User: The target is a PH domain-containing protein from Pantoea, possibly just one domain of it.

Its sequence is: MSVSQASAGGKSVAEWVESLEKQAANRSDANWHRGLKNSTKIALEKINGAFDAKWISAEESLNLKQRVYSVQDKLIELALW

The starting 64-residue minibinder is: PSYIYIIIIILRPLRYSLLRYYRRVVAASDDGDDDAVARTAEIIVRIQRRIDDATVDALELLDN

The two are predicted to dock like this:
Amino acid sequence: MSVSQASAGGKSVAEWVESLEKQAANRSDANWHRGLKNSTKIALEKINGAFDAKWISAEESLNLKQRVYSVQDKLIELALW
Amino acid sequence: PSYIYIIIIILRPLRYSLLRYYRRVVAASDDGDDDAVARTAEIIVRIQRRIDDATVDALELLDN
Repeated sequence: MSVSQASAGGKSVAEWVESLEKQAANRSDANWHRGLKNSTKIALEKINGAFDAKWISAEESLNLKQRVYSVQDKLIELALW
Repeated sequence: PSYIYIIIIILRPLRYSLLRYYRRVVAASDDGDDDAVARTAEIIVRIQRRIDDATVDALELLDN
């Protein structure tokens, strides 16, 4: 039985990054900062894993990371202010 | 400690400088240099992974 390939782990790396961007836009969450910090860490690990597995190219990895960095900049600006 | 702010100040622009460098390599590349572009992208990915780890660590330290 090979349910794991299609079910809980079926979200693509691009979908993880999209979910992260939506989470970053929802500033009304009381745990916004901590949740987003954890989600950006997970997104970077997912991108690295996809690149290592050859699911995405180095160019696609760089493009996805640029989107994660935009989210991380919001966290860094709050940490500096 | 003050070195955490130095890490963040250095790392934030560095990852964008790497992307800007990659874009310069692509723009200067001929179609016959696709291997050089791919090799450059792989080097940048490995460097960014180290920067990513340092950035996450720095953010976690600021939560203390």

What is the site like?

Advisor: It is a helical surface where the target's Phe51, Leu62, Tyr69, Ile76 and Leu80 lie among charged residues, including Lys37, Lys41, Glu59, Lys65 and Asp73. Two binder helices rest against it. All structures and outcomes here are computed predictions, not laboratory measurements.

User: Comment on whether V26K with Q48V favours or disfavours binding.

Advisor: The pair favours predicted binding, and this mutant becomes the parent. On the binder's first helix, Val26 has no steady contact, whereas Lys26 forms a salt bridge with target Glu59. On the second, Val48 only grazes target Tyr69, which Gln48 packs against. The new charge pair plausibly helps, but neither change is tested alone.

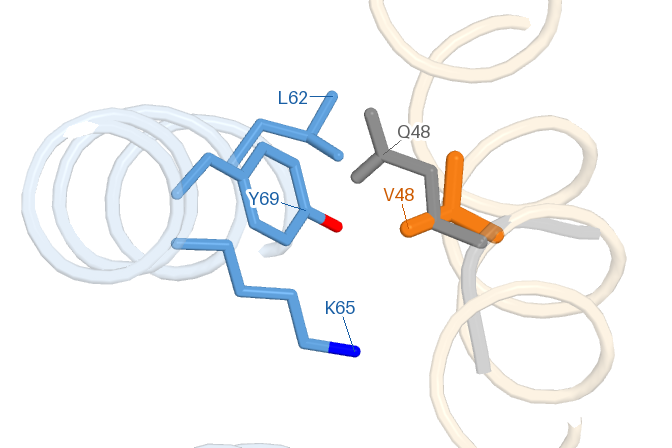
Q48V is shown near target Lys65 and Tyr69, with the old side chain gray, the new one orange and target residues blue. Each close-up shows one of several predicted models, with close polar atoms joined by dashes; the description keeps to bonds found in a majority of the models.

User: If V45D, I47A and V56Q are made, is the result a stronger or weaker binder?

Advisor: Weaker, by prediction, so the parent stays. Binder Val45 rests against target Phe51, Ala58 and Leu62, while Asp45 keeps only Phe51. Losing packing without gaining a polar partner may be the cost. Binder position 47 has no steady contact either way, and Gln56 meets target Lys41 as valine does.

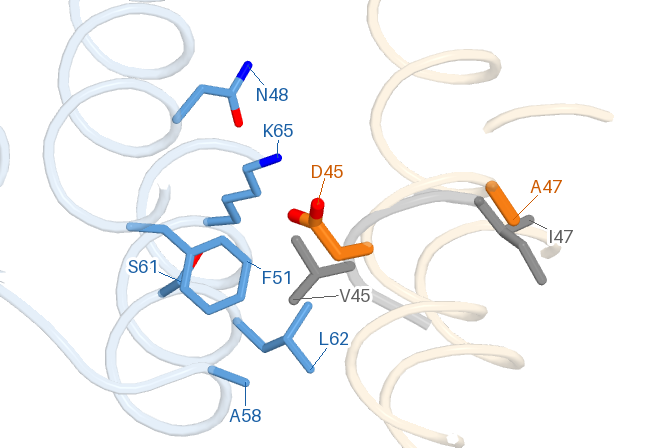
V45D and I47A are shown with target Phe51, Ala58 and Leu62.

User: Does combining Y5R, R12L and D34P weaken the interaction?

Advisor: No, the modelled interaction is essentially unaffected, and the parent is kept. Binder position 12 trades a salt bridge with target Asp73 for hydrophobic contact with Ile76, perhaps an even exchange. Binder positions 5 and 34 make no lasting contact before or after.

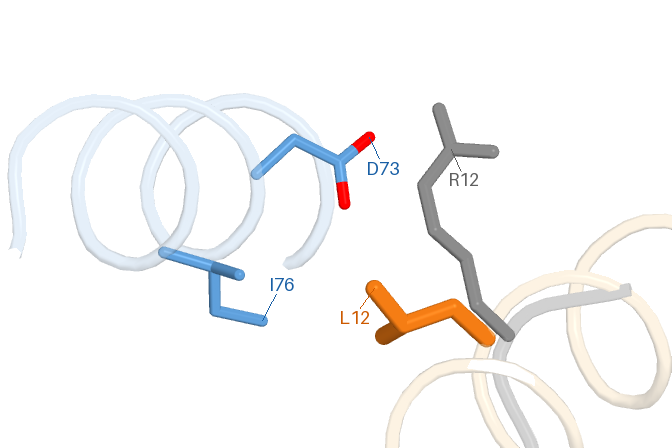
R12L is shown with target Asp73 and Ile76.

User: Do K26A and R49S favour or disfavour binding?

Advisor: They disfavour predicted binding and are dropped. Binder Ala26 loses the salt bridge to target Glu59. Binder Ser49 hydrogen-bonds to target Asn48 and Lys65 but gives up arginine's bridge to the target's Asp52. Long, positive side chains seem better suited to these acidic partners.

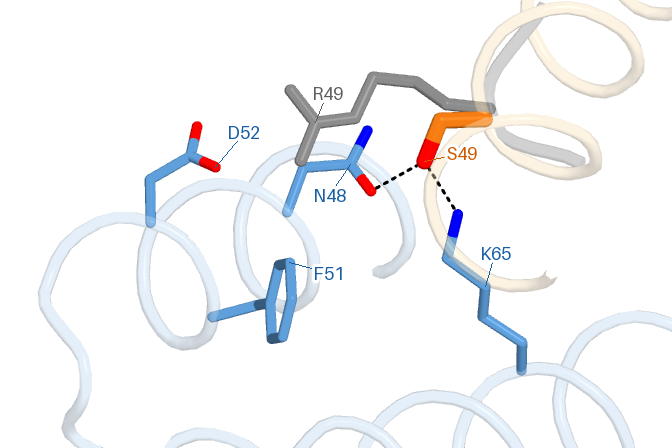
R49S is shown with target Asn48, Asp52 and Lys65.

User: Would I4E, D52L and E60P make a stronger or weaker binder?

Advisor: A far weaker one is predicted, in a shifted pose. Binder Asp52 pairs with target Lys65, hydrogen-bonds to Tyr69 and touches Leu44; leucine merely brushes Tyr69. Binder Pro60 loses glutamate's contacts with target Lys37 and Lys41 and may distort its helix. Binder position 4 leaves target Leu80 and bridges to those lysines, apparently without compensating.

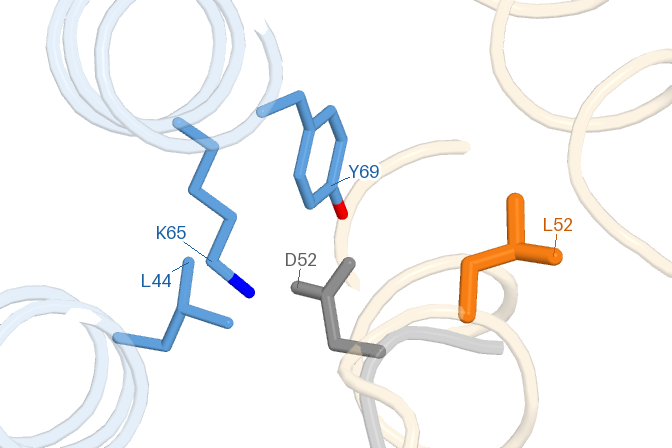
Binder D52L is shown with target Leu44, Lys65 and Tyr69.

User: Does I44M with D52N weaken the interaction?

Advisor: Yes, greatly, in the prediction. The mutant cannot be placed reliably, so its contacts are unknown. In the parent, binder Ile44 lies against target Leu62, and binder Asp52 engages target Lys65 and Tyr69. Asparagine has a similar shape but no charge, suggesting that the carboxylate matters, though methionine could share the blame.

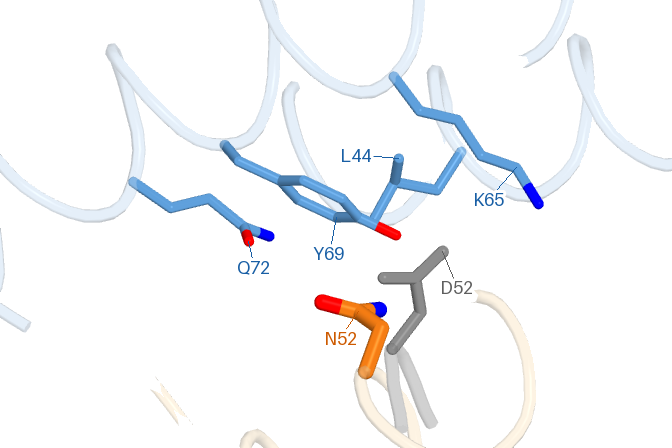
Binder D52N is shown with target Leu44, Lys65 and Tyr69.

User: Comment on whether R12L with S29A favours binding.

Advisor: It neither favours nor disfavours computed binding, so the parent stands. Binder Leu12 again swaps target Asp73 for Ile76, while binder Arg15 picks up a bridge to Asp73, possibly covering the loss. Position 29, in the binder's loop, has no steady contact either way.

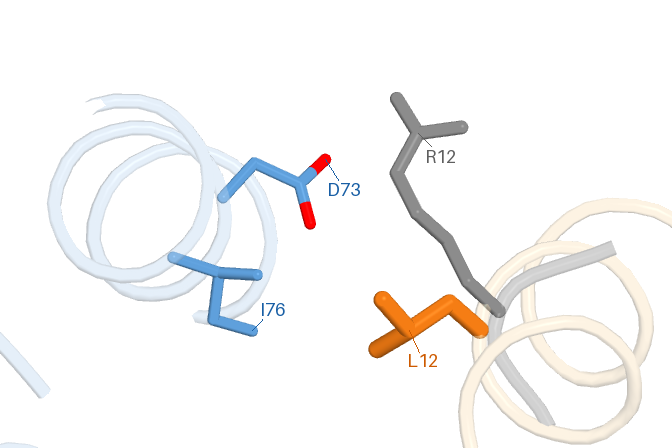
R12L is shown beside target Asp73 and Ile76.

User: With E42D and L59F, is the binder stronger or weaker?

Advisor: Weaker, as modelled. The binder's shorter Asp42 hardly reaches target Phe51, which glutamate packs against. Binder Phe59 meets target Ile76 and Trp81 in place of leucine's contact with Gln72, and binder Ala41 leaves target Ala58. Either lost reach or added bulk could be responsible.

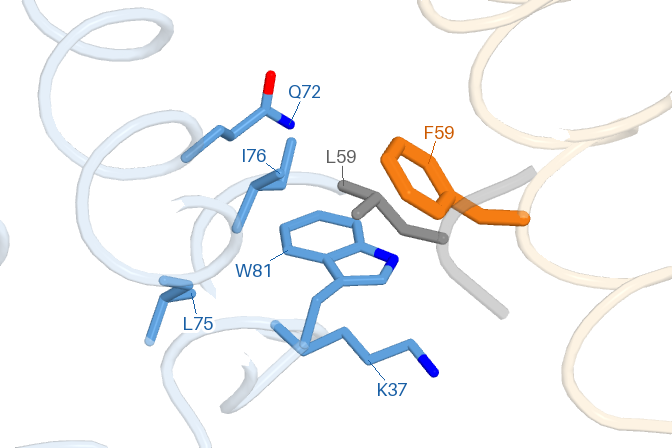
L59F is shown with target Gln72, Ile76 and Trp81.

User: Do Y5R, V45D and T55L weaken the interaction?

Advisor: No, the predicted interaction tightens, making this the new parent. Binder Arg5 gains contact with target Leu80, while binder position 55 still only skims target Gln72. Binder Asp45 gives up target Phe51 and Ala58, but this time keeps Leu62, hydrogen-bonds to Ser61 and takes over the Lys65 bridge from binder Asp52. V45D also appears in a losing mutant, so its value may depend on the accompanying changes.

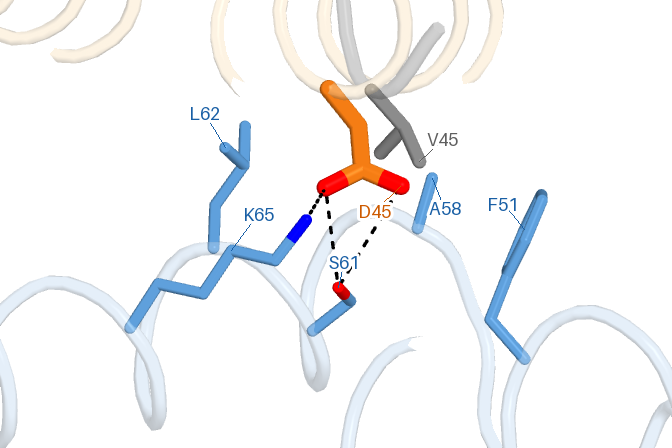
V45D is shown with target Ser61, Leu62 and Lys65.

User: Do R12H and R15D favour or disfavour binding?

Advisor: They strongly disfavour predicted binding, leaving no trustworthy pose. In the parent, binder Arg12 bridges to target Asp73, and binder Arg15 lies against target Tyr69 and hydrogen-bonds to Gln72. Removing both arginines and adding an acid near Asp73 probably turns attraction into repulsion.

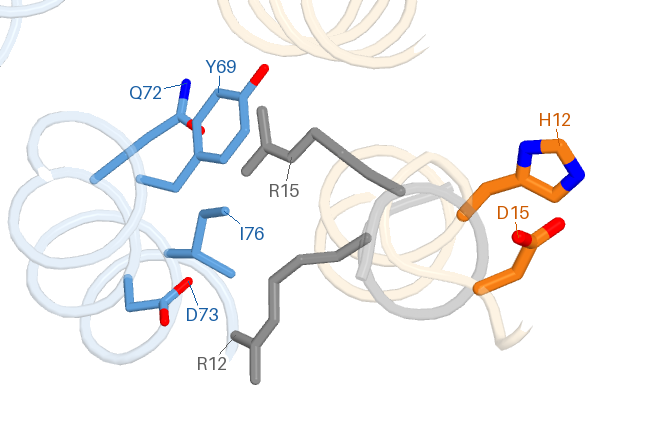
R12H and R15D, laid onto the parent's pose, are shown with target Tyr69, Gln72, Asp73 and Ile76.

User: If D52S and D63R are made, is the result stronger or weaker?

Advisor: Much weaker, by prediction, and the pose moves. Binder Ser52 still touches target Tyr69 but loses the hydrogen bond to it and the contact with Leu44. Binder Arg63 rests on target His33, forfeiting aspartate's bridge to Lys37. Both acids may help hold the second helix in place.

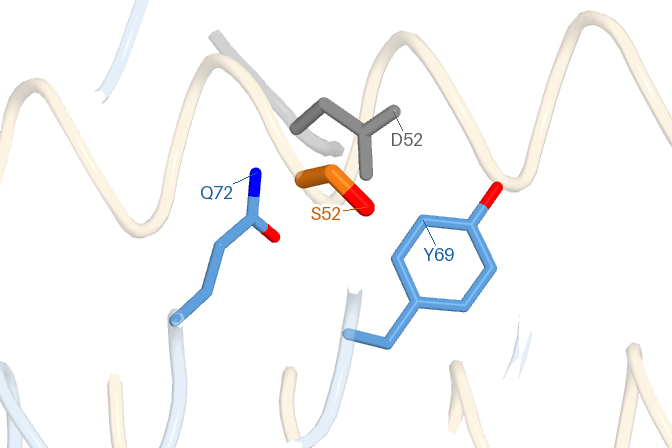
Binder D52S is shown with target Tyr69 and Gln72, with the parent laid onto the new pose.

User: Does R15D with E42D weaken the interaction?

Advisor: Yes, it severely weakens the modelled interaction, and no dependable pose emerges. The parent's Arg15 contacts target Tyr69 and Gln72, and its Glu42 touches target Ala58. Both mutants carrying R15D fare very badly, suggesting that an acid is unwelcome near target Asp73, although E42D also features in an earlier loss.

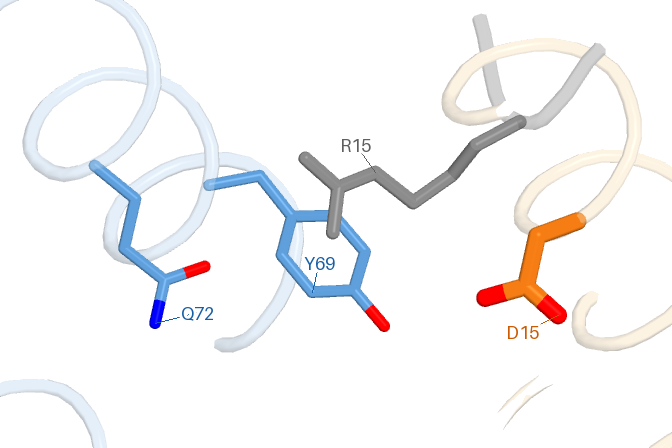
R15D is shown with target Tyr69 and Gln72.

User: Comment on whether Y16R, D45N and D57R favour or disfavour binding.

Advisor: They are predicted to do neither, and are not kept. Binder Asn45 retains target Ser61 and Leu62 and adds Ala58, while the bridge to target Lys65 returns to binder Asp52. Binder Arg16 scarcely reaches target Asp73, and binder Arg57 has no steady contact, nor do the residues they replace.

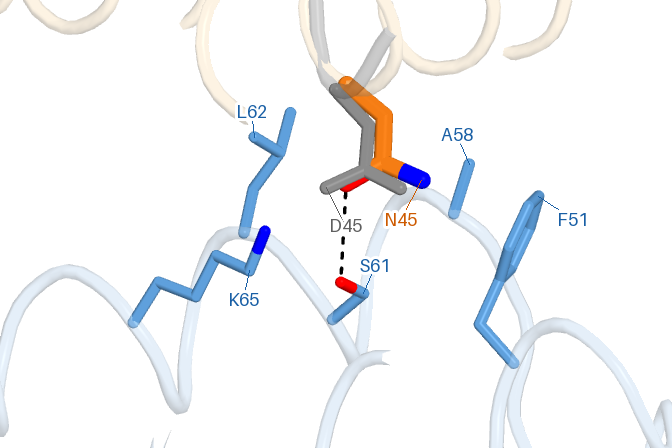
D45N is shown with target Ala58, Ser61, Leu62 and Lys65.

User: Would R12A with D45N give a stronger or weaker binder?

Advisor: Stronger, as computed, and this mutant becomes the parent. Binder Asn45 keeps target Ser61 and Leu62, adds packing against Phe51 and Ala58, and hydrogen-bonds to the Ala58 backbone, as an amide donor can. Target Lys65 again pairs with binder Asp52 instead. Binder Ala12 only grazes target Ile76 and loses the Asp73 bridge, which binder Arg15 takes up. The richer contacts at 45 may help, but the previous mutant also has D45N without benefit, so neither change earns sole credit.

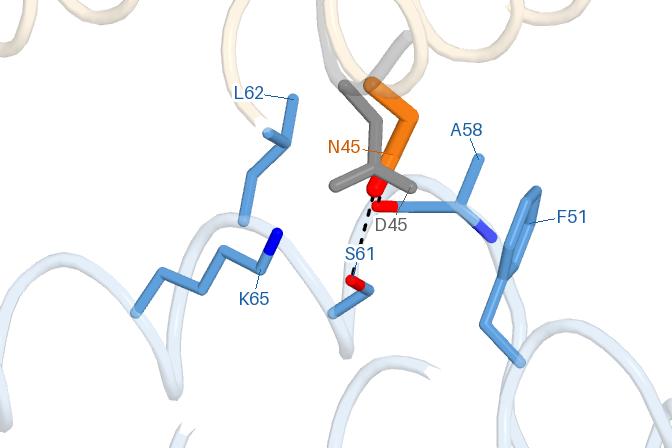
D45N is shown with target Phe51, Ala58, Ser61 and Leu62.

User: Do A12L and R23F weaken the interaction?

Advisor: Yes, they weaken the predicted interaction. Binder Phe23 touches target Gln66 but cannot make arginine's hydrogen bond to it. Binder Leu12 packs more fully against target Ile76, while binder Ile8, Ile9 and Tyr16 lose contacts. Leucine at 12 seems tolerated in earlier mutants, so suspicion leans toward R23F.

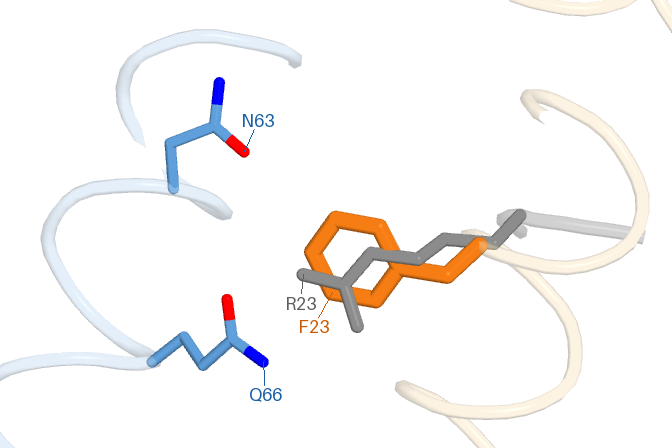
R23F is shown with target Asn63 and Gln66.

User: Does R23F with V56Q favour or disfavour binding?

Advisor: It disfavours modelled binding, so the parent stays. Binder Phe23 lies against target Asn63 and Gln66, again without the hydrogen bond. Binder Gln56 loses valine's contact with target Lys41 and just brushes Glu45, while binder Arg5, Ile8 and Ile9 stop packing against target Leu80. Each change appears in another losing mutant, so either could contribute.

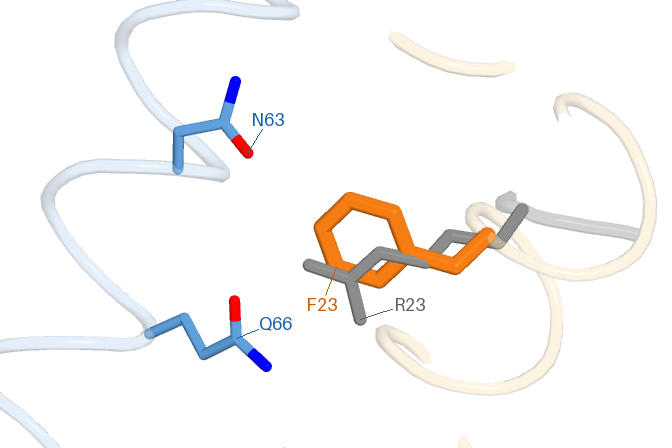
R23F is shown beside target Asn63 and Gln66.

User: Which design is best overall?

Advisor: The current parent, which carries Y5R, R12A, V26K, V45N, Q48V and T55L. It is predicted to bind far better than the start, with a confidently modelled interface.

Its sequence is: PSYIRIIIIILAPLRYSLLRYYRRVKAASDDGDDDAVARTAEIINRIVRRIDDALVDALELLDN

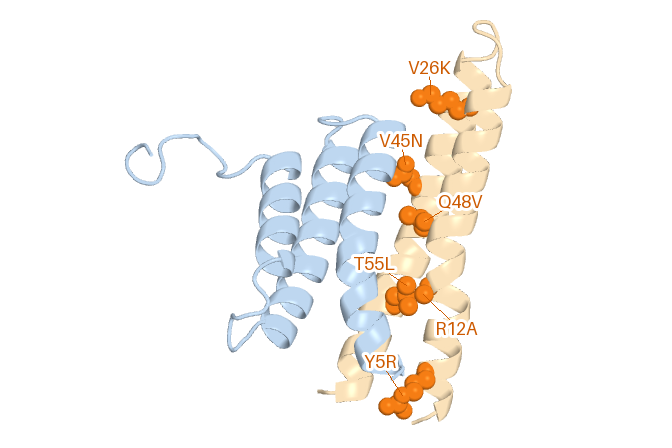
The whole complex is shown with the target pale blue, the binder pale orange and side chains that differ from the start as orange spheres.

User: What does this target want from a binder?

Advisor: Since the changes come in groups, each preference is an inference. On the binder's first helix, the predictions favour Arg15 against target Tyr69, Gln72 and Asp73, a hydrogen-bonding Arg23 at target Gln66, and a positive Lys26 beside target Glu59. Binder Ile8, Ile9 and Leu19, never varied, supply hydrophobic packing, while position 12 can be small and uncharged.

On the second helix, they favour binder Asp52 at target Lys65 and Tyr69, Arg49 opposite the target's Asp52, and acids at 60 and 63 facing target Lys41 and Lys37. Binder position 45 suits a compact side chain that both packs and hydrogen-bonds, such as asparagine.

The predictions most strongly disfavour mutants that put an acid at binder position 15 or replace binder Asp52. They also argue against phenylalanine at 23 and, less clearly, aspartate at 42 or glutamine at 56.